Side-chain substitutions in a nanobody against a clostridial protein

The target is an LpdD-like chaperone-like domain-containing protein from Clostridia.

Target sequence: MAGDMIFERELSFSRLTVRLERLGGDWAVLLSGGHSPHIGCTVLAVPRPSLTGDGSLSVTSSVLNVTGHKDERLCRFLAETVCRKKNAVTVCCGGFHEDGITEAQIREVIMAVEEIGGSV

Starting nanobody, numbered sequentially rather than by an antibody scheme: QVQLVESGGGMVQPGGSLRLSCAASGFNIDDYLLSWVRRAPGKGPEWVSDIYVAFGVIWYADSVKGRFTISRDNAKNTLYLQMNSLKPEDTALYYCARRPTFLQKEYDHWGQGTQVTVSS

Co-folded model of the target and the binder:
């Protein structure tokens, strides 16, 4: 498999898309979805050896916000997840924007993002 | 090892308030979905509220909306449930519980519970 470069999930009200692209040994991730796609946040995740010394990884993130907290949380999750699984510097940018989003719709977005994270 | 220890329960008159605490150890509460679940005498478990800090979301059961508030203090690794306008129907053993992700429906750890009794 040439690596999964595009993940799409159909929600009841929109489509959520995550695109992964290699940059040498590093990764760039683009999150989009909702009726007004935009760049709401950018997160850079850097892998570091765990302080426990057991060979596990920890991740240090830096965040640049343009808009609200939900974009940050989604982008941070994706950047950190890819960073940890690939043991590689990862940037994630974008967001998911839907005016008047309901609690049920937020649940759909989180489930989609978590499922994509499990697939990378 | 993972532990959840609830406290703050007690006896209160209808209309009163209590604040429950759940002290967590062995993991960071900001990394997991955390729930308050209650069990009334002779009944099965009833979900009360969720907090999923990684995604910045909070949910409440309809029966407690507007009366209960879930929160946390990350520095103390402690989850709270502020319960206002208490009713006799709120009498129950209250547990905090953890799930690894939103996609997994089973809780993997439970506290011992703290008793709340609302009586006239």
């Amino acid at each position: 498999m040439a690596g999964d470069m595009i993940f799409e999930r159909e929600l009841s009200f929109s489509r959520l898309t995550v695109r992964l692209e290699r940059l040498g040994g590093d990764w760039a991730v683009l999150l989009s979805g909702g009726h007004s796609p935009h760049i709401g946040c950018t997160v850079l995740a850097v892998p570091r050896p765990s302080l426990t010394g057991d060979g596990s990884l920890s991740v240090t993130s830096s965040v640049l916000n343009v808009t609200g907290h939900k974009d940050e949380r989604l982008c941070r999750f994706l950047a950190e997840t890819v960073c940890r699984k690939k043991n590689a510097v990862t940037v994630c940018c974008g967001g998911f924007h839907e005016d008047g989003i309901t609690e049920a719709q937020i649940r759909e977005v989180i489930m989609a993002v978590e499922e994509i994270g499990g697939s990378v | 090892q993972v532990q959840l220890v609830e406290s703050g329960g007690g006896m209160v008159q209808p209309g009163g308030s209590l604040r429950l605490s759940c002290a967590a150890s062995g993991f960071n509460i900001d990394d997991y979905l955390l729930s308050w679940v209650r069990r009334a005498p002779g009944k099965g478990p009833e979900w009360v509220s969720d907090i999923y800090v990684a995604f910045g979301v909070i949910w409440y059961a309809d029966s407690v909306k507007g009366r209960f508030t879930i929160s946390r203090d990350n520095a103390k690794n402690t989850l709270y449930l502020q319960m206002n306008s208490l009713k006799p129907e709120d009498t129950a053993l209250y547990y905090c519980a953890r799930r690894p992700t939103f996609l997994q429906k089973e809780y993997d750890h439970w506290g011992q519970g703290t008793q709340v009794t609302v009586s006239s």

All structures and binding outcomes here are computational predictions, and none has been measured.

The first mutant carries p.Phe55Arg in the binder's CDR2 loop, where Phe55 rests against the target's Leu74, Phe77, Ile110, Val113 and Glu114. With this substitution, predicted association with the target deteriorates sharply, and the starting design remains the running best. The mutant cannot be placed reliably on the target. A charged side chain is probably costly to bury in such a greasy patch.

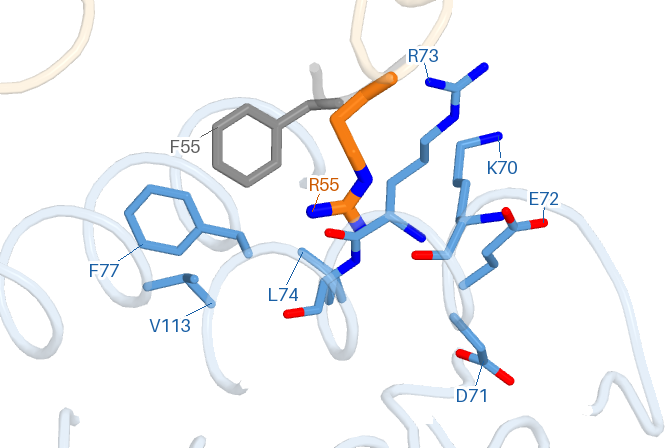
The p.Phe55Arg mutant laid onto the earlier pose, with the old side chain gray, the new one orange, and target residues including Leu74, Phe77 and Val113 blue. In every panel, a dashed line is a polar contact in that particular model; some don't hold up in repeat predictions, and the text doesn't count them.

Next is p.Val53Glu, at a CDR2 valine that makes a backbone hydrogen bond with the target's Arg73. This binder is predicted to bind more strongly than the running best, and takes its place. Glu53 keeps the hydrogen bond and adds a salt bridge to the same arginine, so the pairing of opposite charges is the likely benefit.

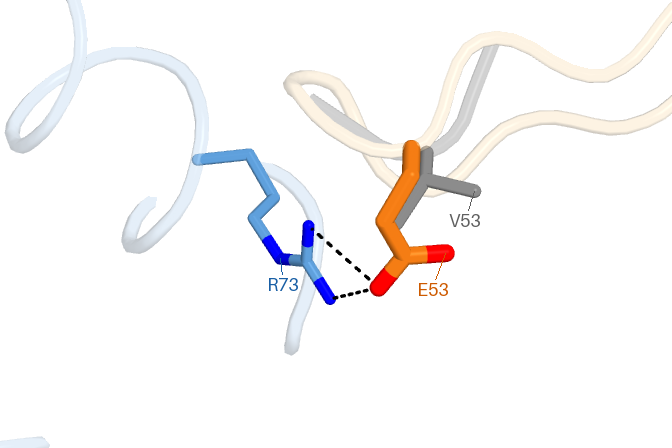
The p.Val53Glu substitution beside the target's Arg73.

The substitution p.Phe55Val replaces the binder ring that now touches the target's Leu74, Phe77, Ile110 and Glu114. This variant loses a great deal of predicted affinity and is set aside. No dependable complex emerges. Valine is hydrophobic, but probably too short to span the patch.

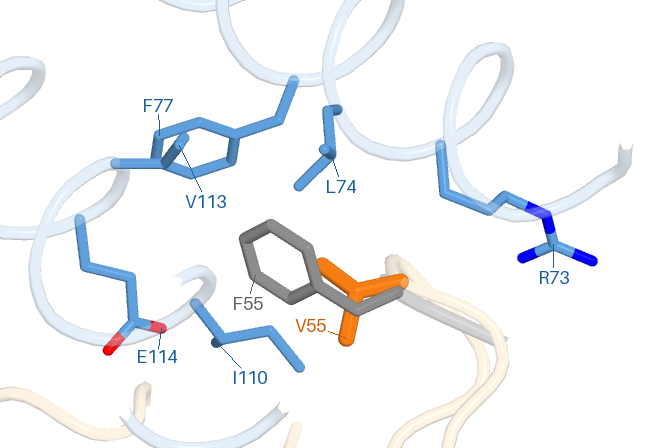
The p.Phe55Val mutant laid onto the earlier pose, near the target's Leu74, Phe77, Ile110 and Glu114.

With p.Phe55Met, a flexible, sulfur-containing chain replaces the same ring against those same target residues. Modelled binding deteriorates greatly, so phenylalanine stays. The binder's position on the target is again uncertain. Length and greasiness appear insufficient without the flat, rigid surface of an aromatic ring.

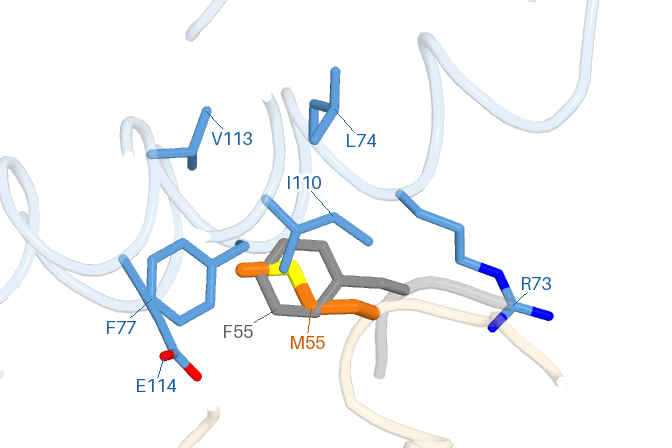
The p.Phe55Met substitution among the target's Leu74, Phe77, Ile110 and Glu114.

In the binder's CDR3, p.Thr101Asn changes a threonine that only grazes the target's Glu114. The substitution is expected to leave the binder holding the target more tightly, and it joins Glu53 in the running best. Asn101 sits more fully against that glutamate, which may account for the gain in this setting.

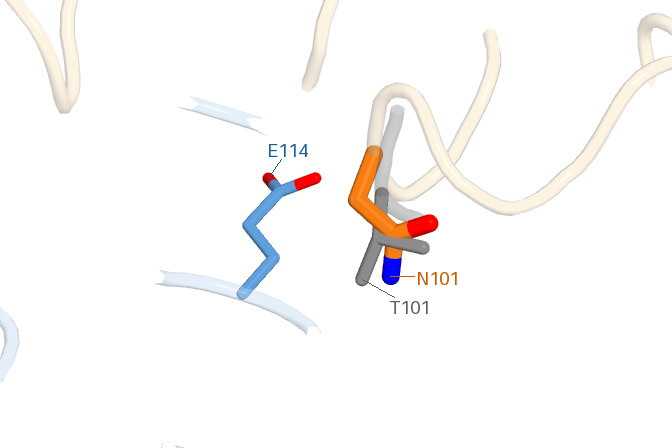
The p.Thr101Asn substitution beside the target's Glu114.

The p.Tyr52Arg mutant alters a CDR2 tyrosine that leans on the target's Glu114 and hydrogen bonds to it. With arginine here, computed association falls off steeply, and Tyr52 is retained. There is no trustworthy bound arrangement to inspect. Although arginine could in principle pair with glutamate, it probably cannot reproduce the fit of tyrosine's ring and hydroxyl.

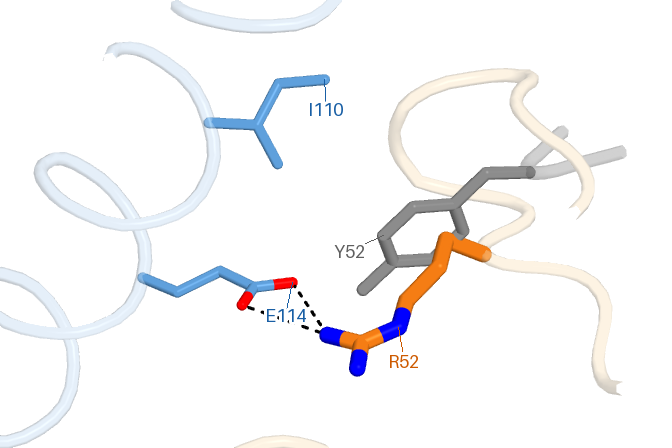
The p.Tyr52Arg substitution with the target's Ile110 and Glu114.

Nearby, p.Ala54Ile enlarges a binder alanine that makes glancing contact with the target's Arg73. This binder is modelled as binding more strongly than the running best, and Ile54 is carried forward. It now makes a backbone hydrogen bond with that arginine. Isoleucine's side chain cannot hydrogen bond, so it may help indirectly, by settling the loop into a suitable shape.

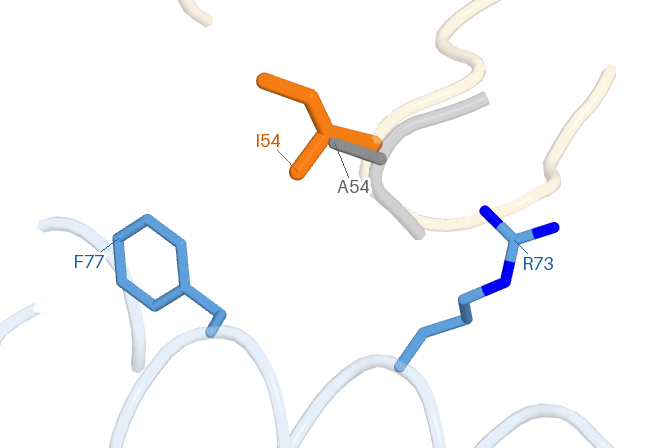
The p.Ala54Ile substitution with the target's Arg73 and Phe77.

The substitution p.Phe102Ser removes a CDR3 ring that lies against the target's Arg107, Ile110 and Met111, at a position with a backbone hydrogen bond to the target's Glu114. The variant gains predicted affinity and becomes the running best. Ser102 keeps the backbone bond and adds a side-chain hydrogen bond to the same glutamate, while the binder's Tyr52 comes against the target's Ile110. A small polar residue may both secure the glutamate and let its neighbours sit closer.

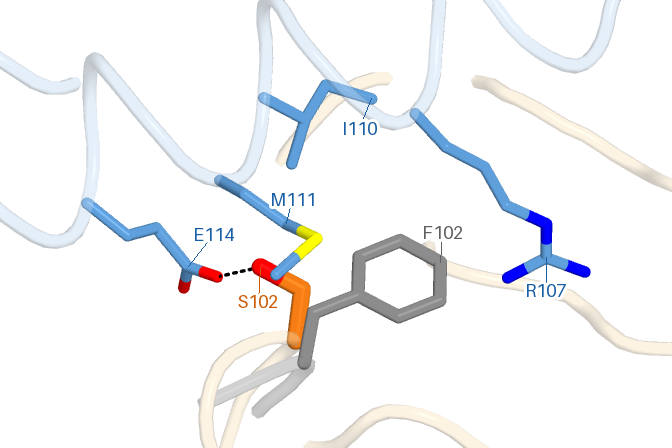
The p.Phe102Ser substitution with the target's Arg107, Ile110, Met111 and Glu114.

The p.Asn101Thr mutant restores the binder's original threonine, in place of an asparagine that by now only brushes the target's Glu114. Predicted binding remains comparable, and the running best keeps Asn101. Threonine makes equally faint contact, which suggests that asparagine's earlier advantage depends on the residues around it.

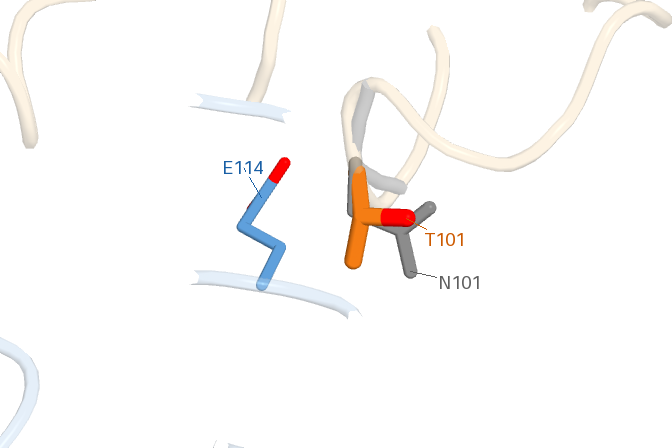
The p.Asn101Thr substitution beside the target's Glu114.

Back in CDR2, p.Gly56Thr adds a side chain where glycine just reaches the target's Arg73. The prediction is that this leaves the binder holding less tightly, so Gly56 stays. Threonine makes no closer contact, and the binder's Glu53 loses both its salt bridge and its backbone hydrogen bond to that arginine. Glycine's backbone freedom may allow the loop shape those interactions need.

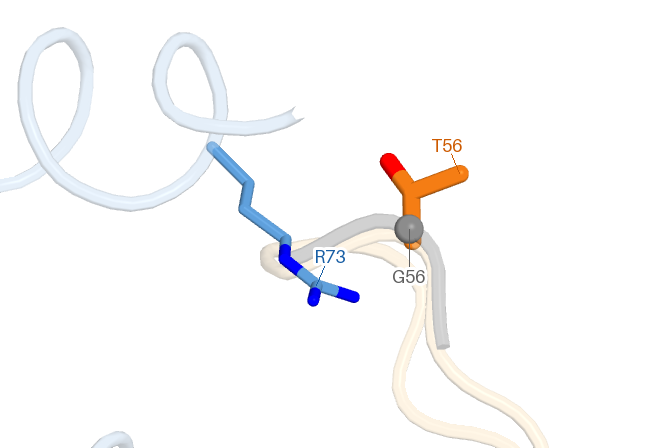
The p.Gly56Thr substitution beside the target's Arg73.

The substitution p.Asp50Arg reverses the charge of a CDR2 aspartate that forms a salt bridge with the target's Arg107. With this change, modelled association deteriorates severely, and Asp50 is kept. The new arginine puts a positive charge close to the target's own, probably turning an attraction into a repulsion.

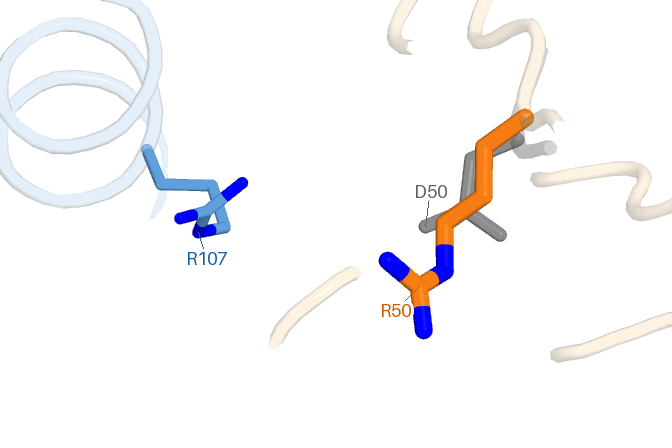
The p.Asp50Arg substitution beside the target's Arg107.

In p.Asn101Arg, a long, positive side chain replaces the binder asparagine that skims the target's Glu114. This binder is predicted to bind far more weakly than the running best and is dropped. Arg101 only grazes the target's Phe77 and Glu114. The binder's Arg99 leaves the like-charged target Arg107 and forms a salt bridge with target Glu114, and the binder's Tyr52 gains contact with target Met111. However, the binder's Ser102 loses its hydrogen bonds to the glutamate, a loss that may outweigh those apparent gains.

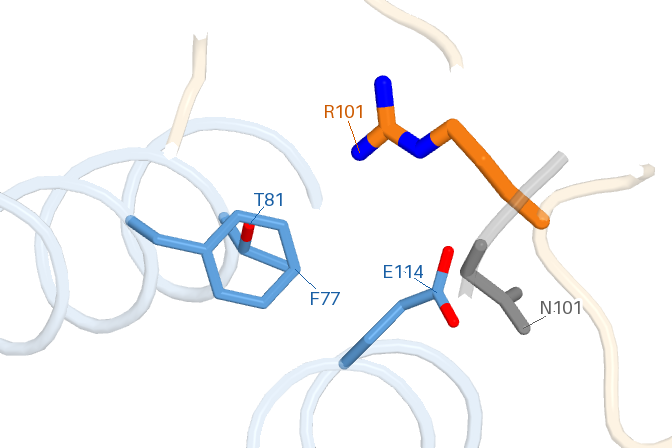
The p.Asn101Arg substitution, with the old binder laid onto the new pose, near the target's Phe77, Thr81 and Glu114.

The p.Phe55Trp mutant puts a larger aromatic where the binder's phenylalanine meets the target's Leu74, Phe77, Ile110 and Glu114. The variant loses predicted affinity, so Phe55 remains. Tryptophan keeps those partners, also reaches the target's Arg73 and Val113, and hydrogen bonds to its Glu114, but the binder's Tyr52 loses contact with target Ile110. The extra bulk may disturb the neighbouring fit by more than its own contacts repay.

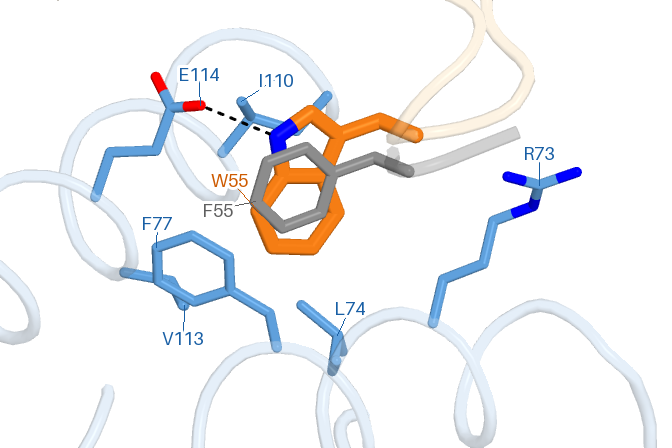
The p.Phe55Trp substitution among the target's Arg73, Leu74, Phe77, Ile110, Val113 and Glu114.

Next, p.Ser102Trp replaces the CDR3 serine that hydrogen bonds to the target's Glu114 through backbone and side chain. Computed binding deteriorates greatly, and serine is retained. Trp102 lies against the target's Arg107, Ile110 and Met111, as phenylalanine does, but has no hydrogen bond to the glutamate. The binder's Trp59 gains contact with target Ile106 while losing target Ile110 and its hydrogen bond to the backbone of target Glu103. Although the binder's Asn101 meets the glutamate more fully, the large ring seems to push the interface out of register.

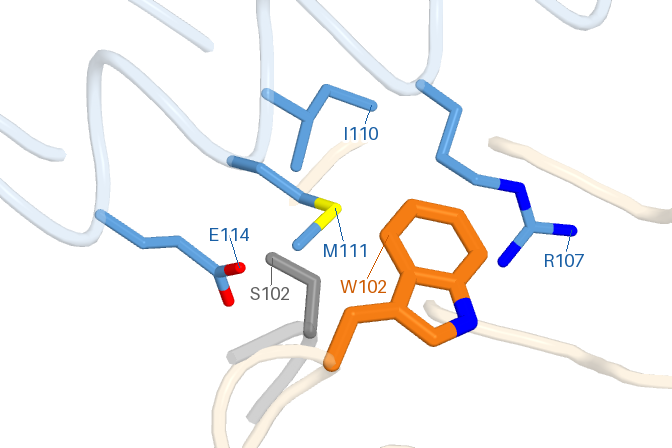
The p.Ser102Trp substitution with the target's Arg107, Ile110, Met111 and Glu114.

The substitution p.Leu103Lys changes a CDR3 leucine nestled against the target's Met111, Glu114 and Glu115. It is expected to leave the binder less tightly bound and is not adopted. Lysine stays against only the target's Glu115 and forms no salt bridge despite the nearby acids. Leucine's branched, nonpolar shape probably covers this stretch of helix better.

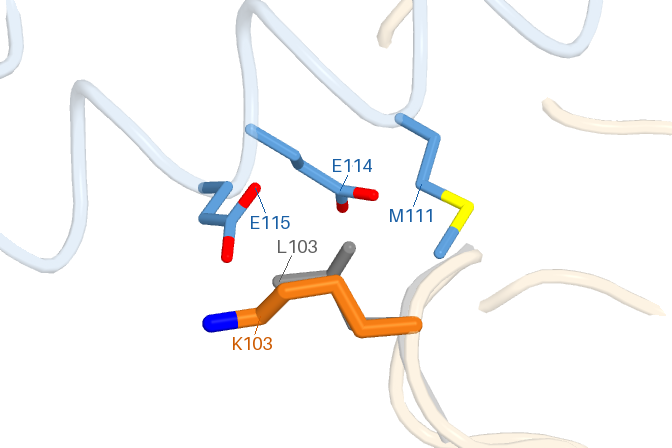
The p.Leu103Lys substitution with the target's Met111, Glu114 and Glu115.

The p.Trp59Tyr mutant shrinks a CDR2 aromatic that lies along the target's Glu103, Arg107 and Ile110 and hydrogen bonds to that glutamate's backbone. With tyrosine, predicted association deteriorates, so Trp59 stays. The hydrogen bond is gone, and both Tyr59 and Tyr52 of the binder are out of contact with the target's Ile110. The binder's Arg99 is no longer close to the target's Arg107, but any relief from repulsion apparently fails to compensate.

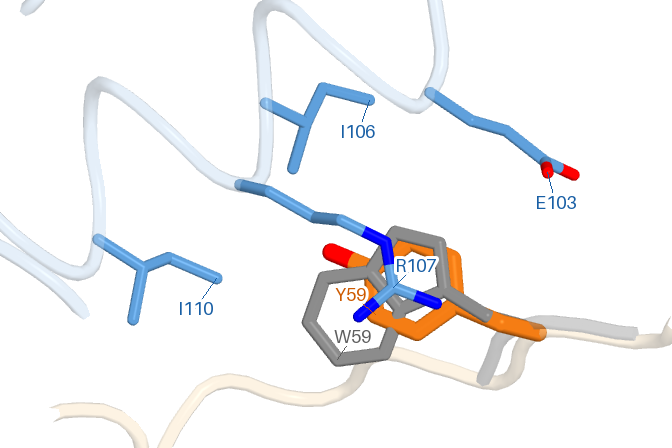
The p.Trp59Tyr substitution with the target's Glu103, Ile106, Arg107 and Ile110.

With p.Leu103Val, a shorter hydrophobic residue replaces the binder leucine that touches the target's Met111, Glu114 and Glu115. This binder is predicted to bind about as strongly as the running best, which keeps Leu103. Valine gives up the methionine but still rests against both glutamates. Set beside the lysine result, this suggests that a nonpolar side chain against the target's Glu114 matters more than reaching its Met111.

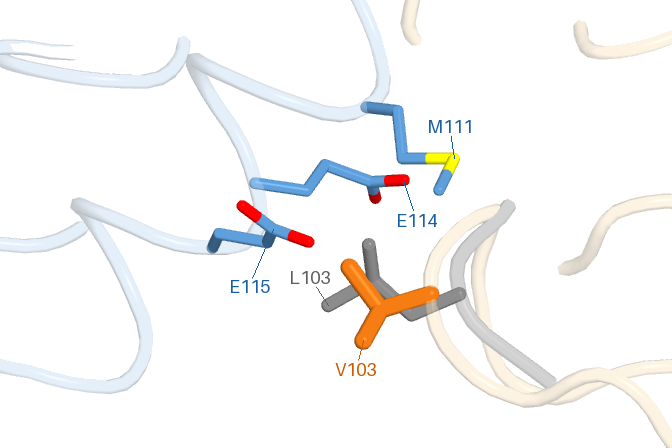
The p.Leu103Val substitution with the target's Met111, Glu114 and Glu115.

The best design overall combines p.Val53Glu, p.Ala54Ile, p.Thr101Asn and p.Phe102Ser. It ranks far above the start in predicted binding, and its interface is modelled with confidence.

Final sequence: QVQLVESGGGMVQPGGSLRLSCAASGFNIDDYLLSWVRRAPGKGPEWVSDIYEIFGVIWYADSVKGRFTISRDNAKNTLYLQMNSLKPEDTALYYCARRPNSLQKEYDHWGQGTQVTVSS

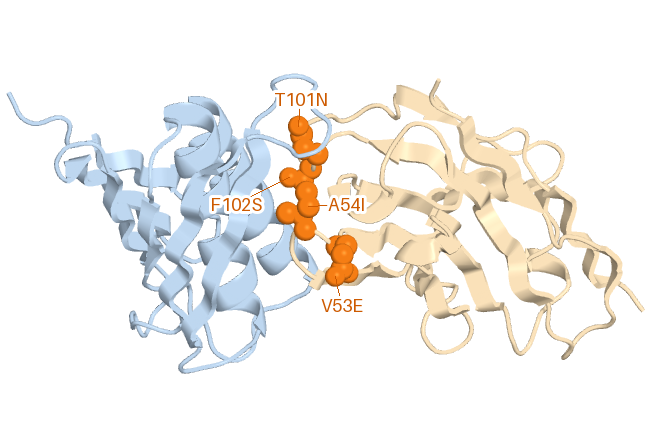
The whole final complex, with the target pale blue, the binder pale orange and the side chains that differ from the start as orange spheres.

The predictions favor a binder that covers the target's helical surface around Leu74, Phe77 and Ile110 with well-sized CDR2 aromatics. Phenylalanine is the best residue tried at binder position 55, with tryptophan worse and valine, methionine and arginine far worse. The binder's Tyr52 and Trp59 combine contact at target Ile110 with hydrogen bonds, to the target's Glu114 and Glu103 backbone respectively. Around them, the predictions favor acids at binder positions 50 and 53, facing the target's Arg107 and Arg73, in a loop that has isoleucine at 54 and glycine at 56.

In the binder's CDR3, they favor a small hydrogen-bonding serine at 102 to engage the target's Glu114, a nonpolar leucine or valine at 103, and a compact asparagine or threonine at 101. They argue against bulky rings at 102, and against adding positive charge simply because a target glutamate is near: arginine at binder position 52, 55 or 101 and lysine at 103 all lower predicted binding.